Interface changes in a nanobody designed against sirohydrochlorin cobaltochelatase

The target, sirohydrochlorin cobaltochelatase from Alteromonadaceae: MKALLVVAHGSRRPQSNQEVVELAKQLAEKLSHYSQVHAAFLELVEPTIPQQIERCYQAGAKQITLYPHFLAAGTHVVNDLPRIIEQATNEHPDLTIELLPHLGGFDGLAEYISQAL

The starting binder, a nanobody (VHH): QVQLVETGGGLVQPGGSLRLSCTASGFTFSSYNMNWVRQAPGKGLEWLSGILAIGGFTSYADSVKGRFTISRDNAKNTLYLQMNSLQPDDTAVYFCARSPPNHYSRNPDGFDYWGQGTQVTVSS

Backbone model:
């Protein structure tokens, strides 16, 4: 069982958080090899990243992919995500977590944008 | 060629200490999570400790917590394991192992490159 978490910072603006939730729903519809696809937030808003990792693990996911939905590699990508991941894998020795590049680090981003121009 | 070479094993008395080194080559050492694993005679692989590519974050199996310390020197492409208060049941072959890119796990089945191992024997 594999799960995907769409990870965002979290915002006091509900519309920003809802955009992340909607992206997770769309990815769930497009991707058949993930049994669970959810939004998760670093701060300010639930569900938090540790909460979603735990929920997915208890639902049977032994492999979880984190996609950081950030435009740039800031403190969150470099420091906060690896710390959260380390904690989860310490608590669950059979859990494997894959950390993808953040959105701004995807090789195909410029190509995708160019198609809209 | 990815290579991991362990050194520093040997014979030590109970209560003694050893420091293992693992010299890495053929990849960007500072970009990978690294691990120590051991295999006692007739036993399976036991993950002991890991250190993240982002320096300072370390983890330990309960069996070695408080006695073993993992560290890395990225300038020397070297991973270390300081082992204190060694006991006969610490006798094993000790391996340095690399996690695949961007993967976080304590499961040795998932490590992509391994050293040849170094023997540690704790005996009176």

The target site had a helical part (Val77, Val78, Pro82, Arg83, Ile85, Glu86, Thr89 and Asn90), a loop (Pro93 and Leu95) and a strand (Thr96 to Leu99). Numbering is sequential along each chain and follows no antibody scheme. All structures and outcomes here came from computational prediction and assessment of the interface, and none was measured.

Each step made one or more changes to the reference, meaning the best binder up to that point. Binder positions 52 to 59 lay in the binding loop CDR2, and positions 101 to 110 in CDR3. The starting binder could not be placed reliably on the target, so its contacts were unknown.

The first step, p.Phe57Asp, replaced an aromatic ring in CDR2 with a short acidic side chain. With this change in place, the binder was predicted to roughly match the reference, and Phe57 was kept. Neither version had a dependable pose, so the tie said little about what this position preferred.

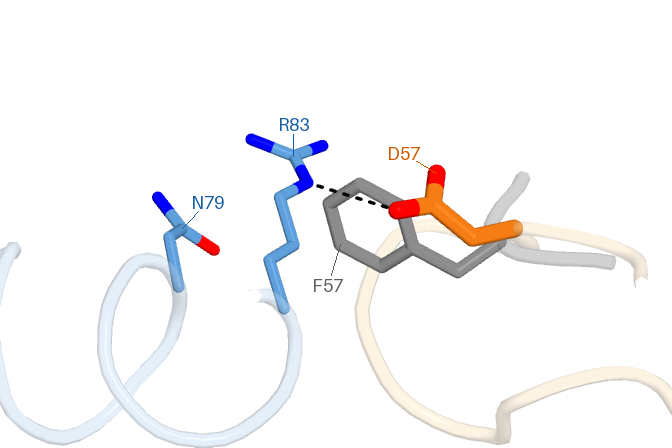
Close-up of p.Phe57Asp with target Asn79 and Arg83, showing the old side chain in gray, the new one in orange and target residues in blue. Throughout, dashed lines are the polar contacts of just the one model drawn; some don't hold up in repeat predictions, and the text doesn't count them.

Also in CDR2, p.Ile54Trp exchanged a branched aliphatic side chain for a much larger indole. In this binder, the change reduced predicted binding. The pose remained uncertain, so although the added bulk may have been hard to accommodate, no particular clash could be named.

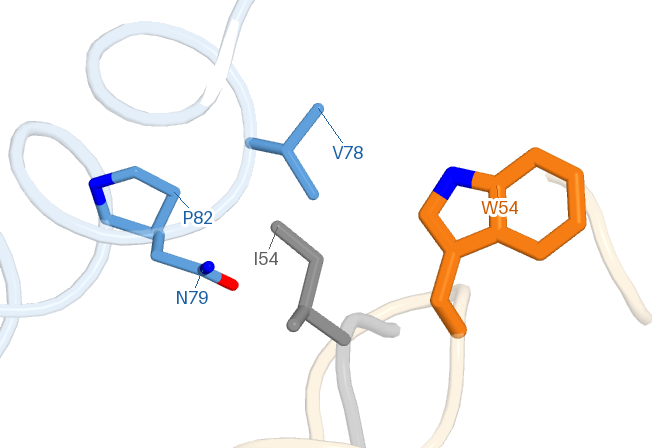
The change p.Ile54Trp, with target Val78, Asn79 and Pro82.

In CDR3, p.Ser105Ala removed a hydroxyl group while keeping the residue small. The expected effect on affinity was detrimental. The variant had no trustworthy contacts, but since the two residues differ only by that hydroxyl, a lost polar interaction was a reasonable guess.

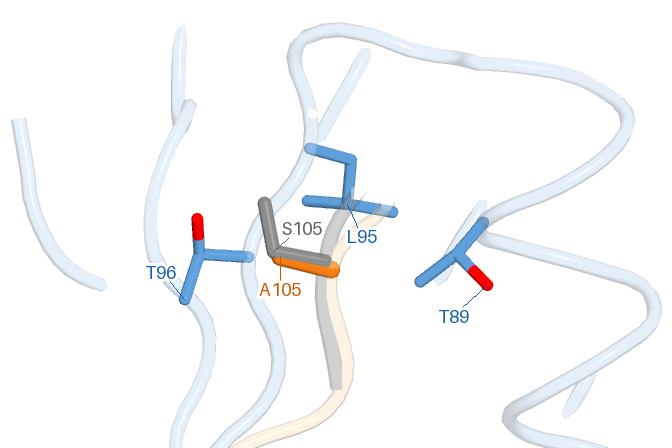
The change p.Ser105Ala, with target Thr89, Leu95 and Thr96.

At the neighboring position, p.Arg106Tyr traded a long, positively charged side chain for a neutral phenol. Modelled binding of the target deteriorated after this change. With the binder still lacking a settled position, the loss of charge could not be separated from the difference in shape.

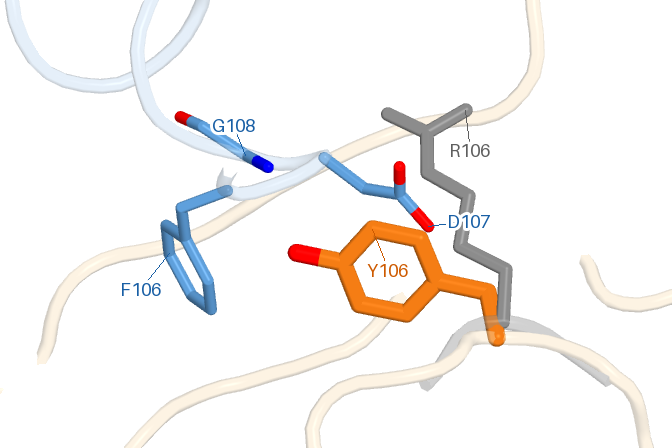
The change p.Arg106Tyr, with the old binder laid onto the new pose and target Phe106, Asp107 and Gly108 drawn.

Back in CDR2, p.Ser59His put an imidazole ring in place of a small hydroxyl-bearing side chain. Under this change, the computed affinity moved downward. Both residues can form hydrogen bonds, so size or geometry may have mattered, but the model was too uncertain to show how.

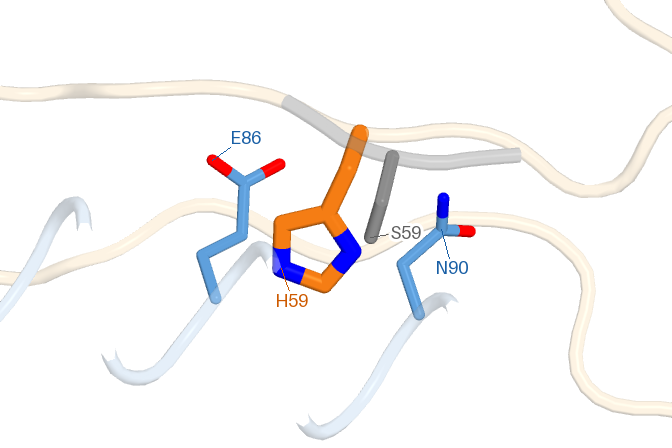
The change p.Ser59His, with target Glu86 and Asn90.

The change p.Asn102Tyr replaced a compact amide in CDR3 with a large aromatic group. Once it was engineered in, the binder was predicted to be a looser partner for the target. No reliable pose emerged to explain why.

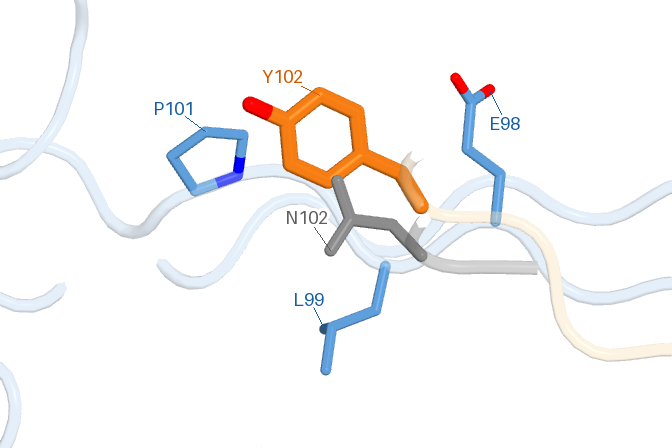
The change p.Asn102Tyr, with target Glu98, Leu99 and Pro101.

The next step, p.Arg106Phe, replaced the CDR3 arginine with a purely hydrophobic ring. With phenylalanine in place, the binder appeared in the prediction to underperform the reference, and its placement stayed unresolved. Both aromatic replacements had now fared worse, which suggested that arginine's charge, reach or hydrogen bonding was useful here.

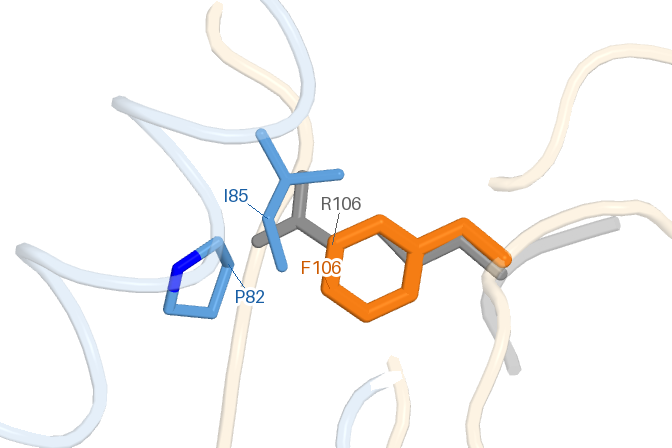
The change p.Arg106Phe, with the old binder laid onto the new pose and target Pro82 and Ile85 drawn.

The change p.Tyr104Trp enlarged an aromatic CDR3 residue, whose contacts were likewise unknown, from one ring to two. In this binder, it boosted predicted binding, and the variant became the reference. The binder now took up a well-defined pose. Its Trp104 lay against target Ile85 and Thr89 on the helix, while its backbone formed a hydrogen bond with the backbone of target Ile97 on the strand. The broader indole probably covered the nonpolar helix surface better than tyrosine had, letting one residue tie the two parts of the site together.

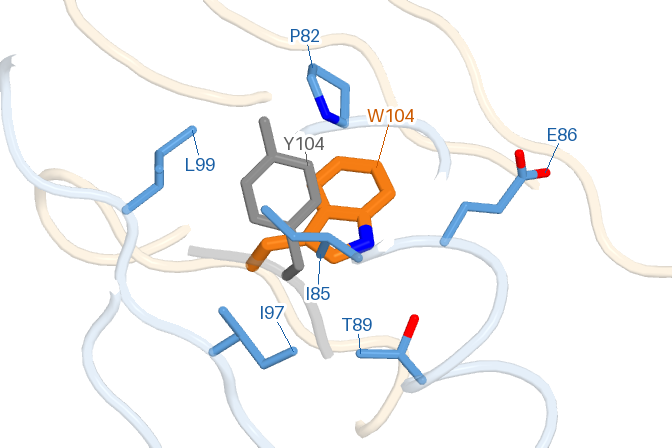
The change p.Tyr104Trp, with target Pro82, Ile85, Glu86, Thr89, Ile97 and Leu99.

With Trp104 carried forward, p.Asn107Met put a flexible hydrophobic side chain at a CDR3 position that had only grazed target Pro93. The predicted effect on affinity was strongly detrimental, and the binder could no longer be placed with confidence. So faint a contact did not explain so large a loss. The asparagine may instead have helped to shape its own loop.

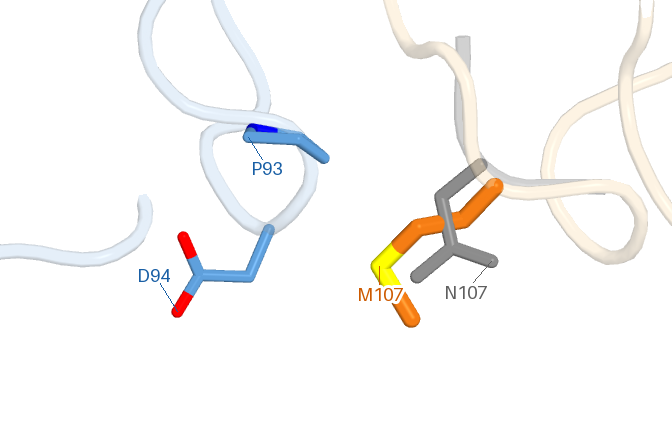
The change p.Asn107Met, with target Pro93 and Asp94.

One step combined p.Ser59Tyr and p.Trp104Asn. In the reference, Ser59 touched and hydrogen-bonded to target Glu86, while Trp104 linked target Ile85 and Thr89 with Ile97. Predicted binding deteriorated sharply after the pair, and the pose became uncertain. Asparagine probably could not replace the indole's nonpolar surface, and tyrosine may have crowded a position where histidine had also fared poorly. Neither change was made alone, so the blame could not be divided.

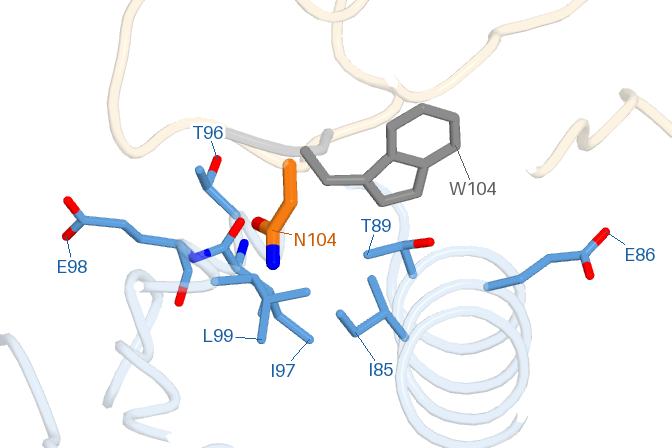
The change p.Trp104Asn, with the variant laid onto the earlier design's pose and target Ile85, Glu86, Thr89 and Thr96 to Leu99 drawn.

The change p.Arg106Glu reversed the charge of a residue that formed a salt bridge with target Glu86 and also rested against target Asn90, hydrogen-bonding to it. Under this change, modelled affinity moved steeply downward, leaving no dependable pose. Glutamate would be expected to repel target Glu86 where arginine had attracted it. Like the two aromatic replacements, it also lacked the guanidinium group that makes arginine a versatile hydrogen-bond donor.

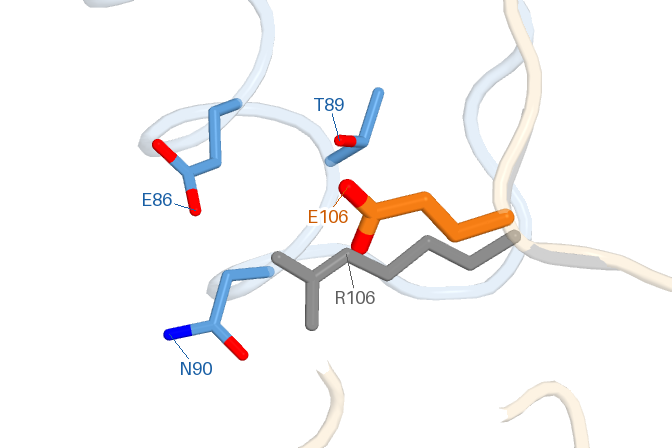
The change p.Arg106Glu, with the variant laid onto the earlier design's pose and target Glu86, Thr89 and Asn90 drawn.

Next, p.Phe57Tyr came together with p.Asn102Leu. Binder Phe57 had lain across target Pro82, Arg83 and Glu86, and Asn102 had shared a backbone hydrogen bond with target Leu99. With both changes engineered in, the target was expected to find the binder a far looser partner. No reliable contacts could be assigned. The added hydroxyl may have disturbed packing on the helix, or leucine may have suited the loop poorly, but this step could not distinguish the two.

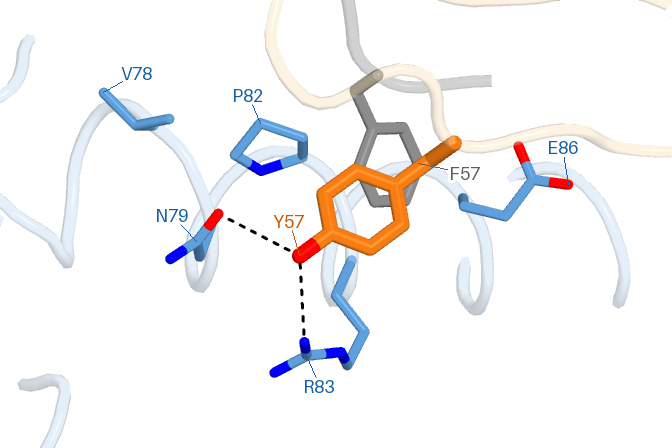
The change p.Phe57Tyr, with target Val78, Asn79, Pro82, Arg83 and Glu86.

Within CDR3, p.Asn102Gly was paired with p.Gly110Ala. Asn102 held target Leu99 through its backbone, whereas Gly110 had no consistent contact with the target. With the pair in place, the binder was predicted to outbind the reference, and both changes were carried forward. Gly102 kept the backbone bond, and Ala110 just brushed target Thr96, so the contacts hardly explained the gain. Glycine permits backbone angles that alanine restricts, and moving that freedom along the loop may have eased its fit. Neither change could be credited alone.

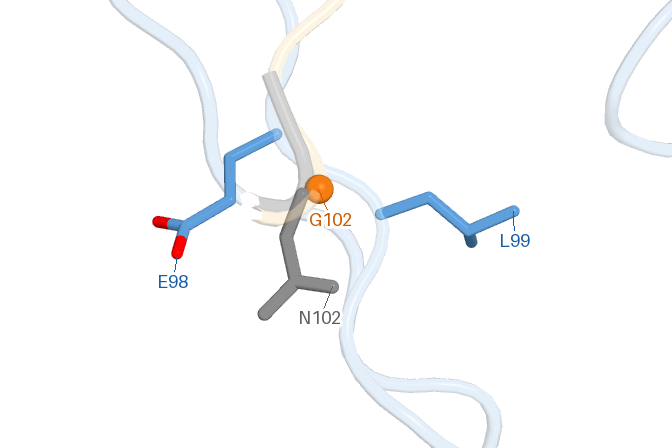
The change p.Asn102Gly, with target Glu98 and Leu99.

Another CDR3 step joined p.Pro101Tyr and p.Asn107Lys. Both old residues made only glancing contact, binder Pro101 with target Glu98 and binder Asn107 with target Pro93 and Asp94. In this binder, the pair greatly reduced computed binding, and the pose shifted. Tyr101 skimmed the target's Pro101 and His102, and Lys107 settled against target Thr96. Binder His103 left target Thr96 and met target Leu100. Trp104 gained contact with target Pro82, lost a hydrogen bond to target Thr89 and took over from Gly102 as the backbone partner of target Leu99. The loop thus seemed to have slipped along the strand, perhaps for want of proline's rigidity or of the asparagine's influence on its shape.

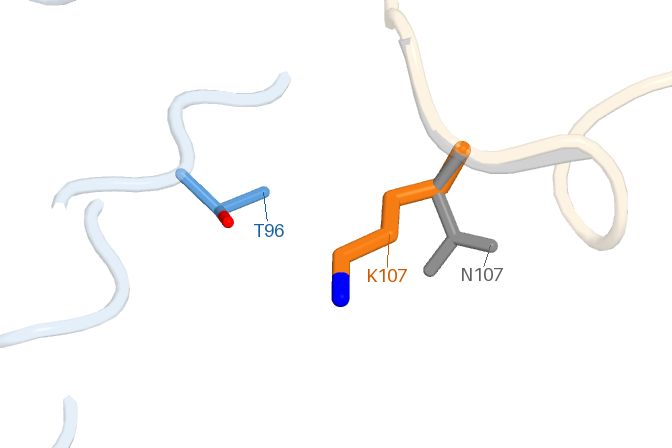
The change p.Asn107Lys, with the old binder laid onto the new pose and target Thr96 drawn.

In CDR2, p.Leu52Phe placed an aromatic ring where leucine had rested on target Pro82 alone. The expected effect on affinity was strongly beneficial, and this variant became the reference. Phe52 reached target Ile85 and Glu86 as well as Pro82, while binder Ile54 gained packing against target Val77 and Val78. The larger, flat hydrophobic group probably filled space that leucine had left open and seated CDR2 more closely along the helical surface.

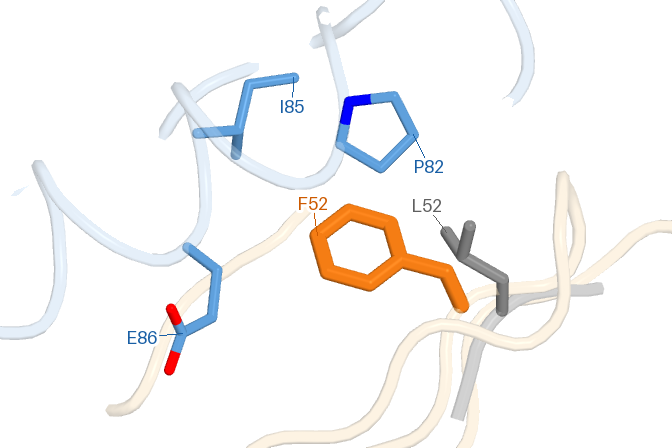
The change p.Leu52Phe, with target Pro82, Ile85 and Glu86.

The change p.Gly102Asp added an acidic side chain to the CDR3 residue whose backbone paired with target Leu99. Modelled binding of the target deteriorated afterward. The backbone bond survived, but Asp102 sat close to target Glu98, and the two negative charges probably repelled each other. Binder Arg106 gained contact with target Asn90, while Phe52 lost target Glu86 and Ile54 lost target Val77. Charge could not account for the earlier result with neutral tyrosine here, so the position may also have favored a minimal residue.

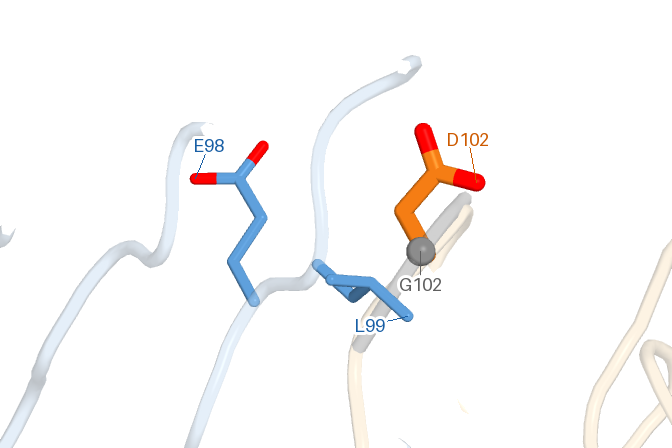
The change p.Gly102Asp, with target Glu98 and Leu99.

One residue along, p.His103Gln substituted a flexible amide for a ring that lay against target Thr96 and Glu98. Under this change, predicted affinity did not move appreciably, and the reference kept His103. Gln103 touched the same two residues, suggesting that a polar side chain of similar reach could cover this face of the strand without a ring.

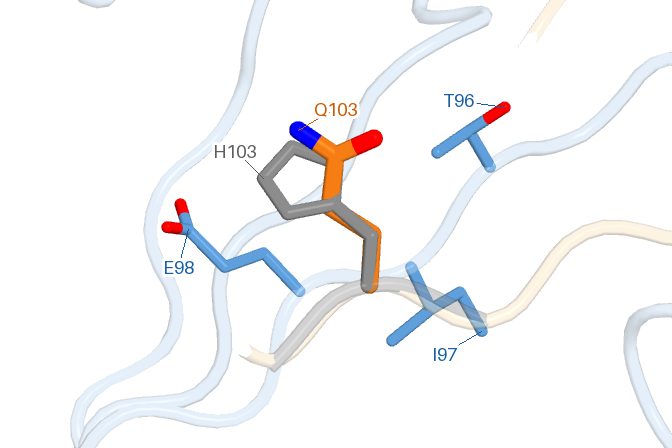
The change p.His103Gln, with target Thr96, Ile97 and Glu98.

The change p.Phe52His put a smaller, more polar ring at the CDR2 position that covered target Pro82, Ile85 and Glu86. With histidine engineered in, the binder was predicted to be a much looser partner. His52 made only marginal contact with target Pro82, and binder Ile54 lost target Val77, although Arg106 gained packing against target Asn90. Taken with the leucine result, this suggested that the position needed both breadth and hydrophobicity, and that a ring alone was insufficient.

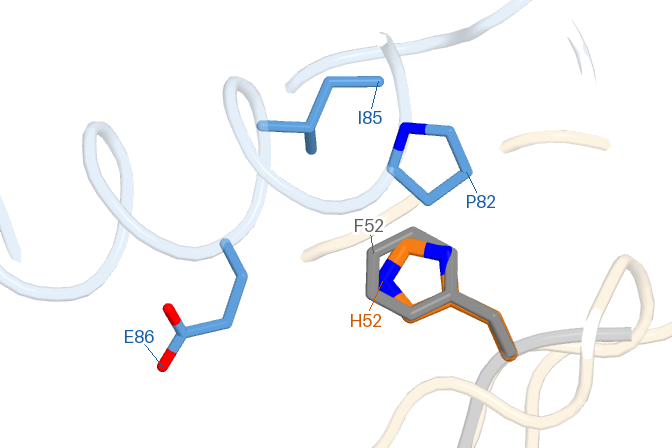
The change p.Phe52His, with target Pro82, Ile85 and Glu86.

The best design overall carried p.Leu52Phe, p.Asn102Gly, p.Tyr104Trp and p.Gly110Ala. It was predicted to bind far better than the starting nanobody, with a confidently modelled interface.

Its sequence: QVQLVETGGGLVQPGGSLRLSCTASGFTFSSYNMNWVRQAPGKGLEWLSGIFAIGGFTSYADSVKGRFTISRDNAKNTLYLQMNSLQPDDTAVYFCARSPPGHWSRNPDAFDYWGQGTQVTVSS

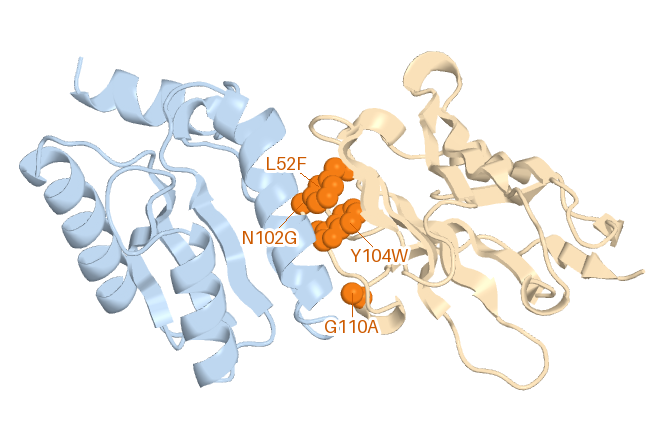
The whole final complex, with the target in pale blue, the binder in pale orange and the side chains that differ from the start as orange spheres.

The predictions favored a binder that covered the target's helical surface with large hydrophobic side chains while pairing its backbone with the strand. The clearest preferences were for Phe52, against target Pro82, Ile85 and Glu86, and Trp104, against target Ile85 and Thr89. Around them, Ile54 met target Val77 and Val78, and Phe57 met target Arg83 and Glu86, although no single change established a need for that ring. Along the strand, the backbones of Gly102 and Trp104 bonded to target Leu99 and Ile97, and either histidine or glutamine served at position 103.

The favored polar residues were Ser59, hydrogen-bonded to target Glu86 and Asn90, Ser105, bonded to target Thr96, and Arg106, which in the best design lay against target Thr89 and bonded to Asn90 without its earlier salt bridge. The predictions disfavored acidic residues at binder positions 102 and 106, near the target's glutamates, as well as a polar ring at 52, loss of the hydroxyl at 105 and the rings tried at 54, 59, 102 and 106. They also favored keeping Asn107, and less certainly binder Pro101, since residues that scarcely touched the target may still have held CDR3 in shape.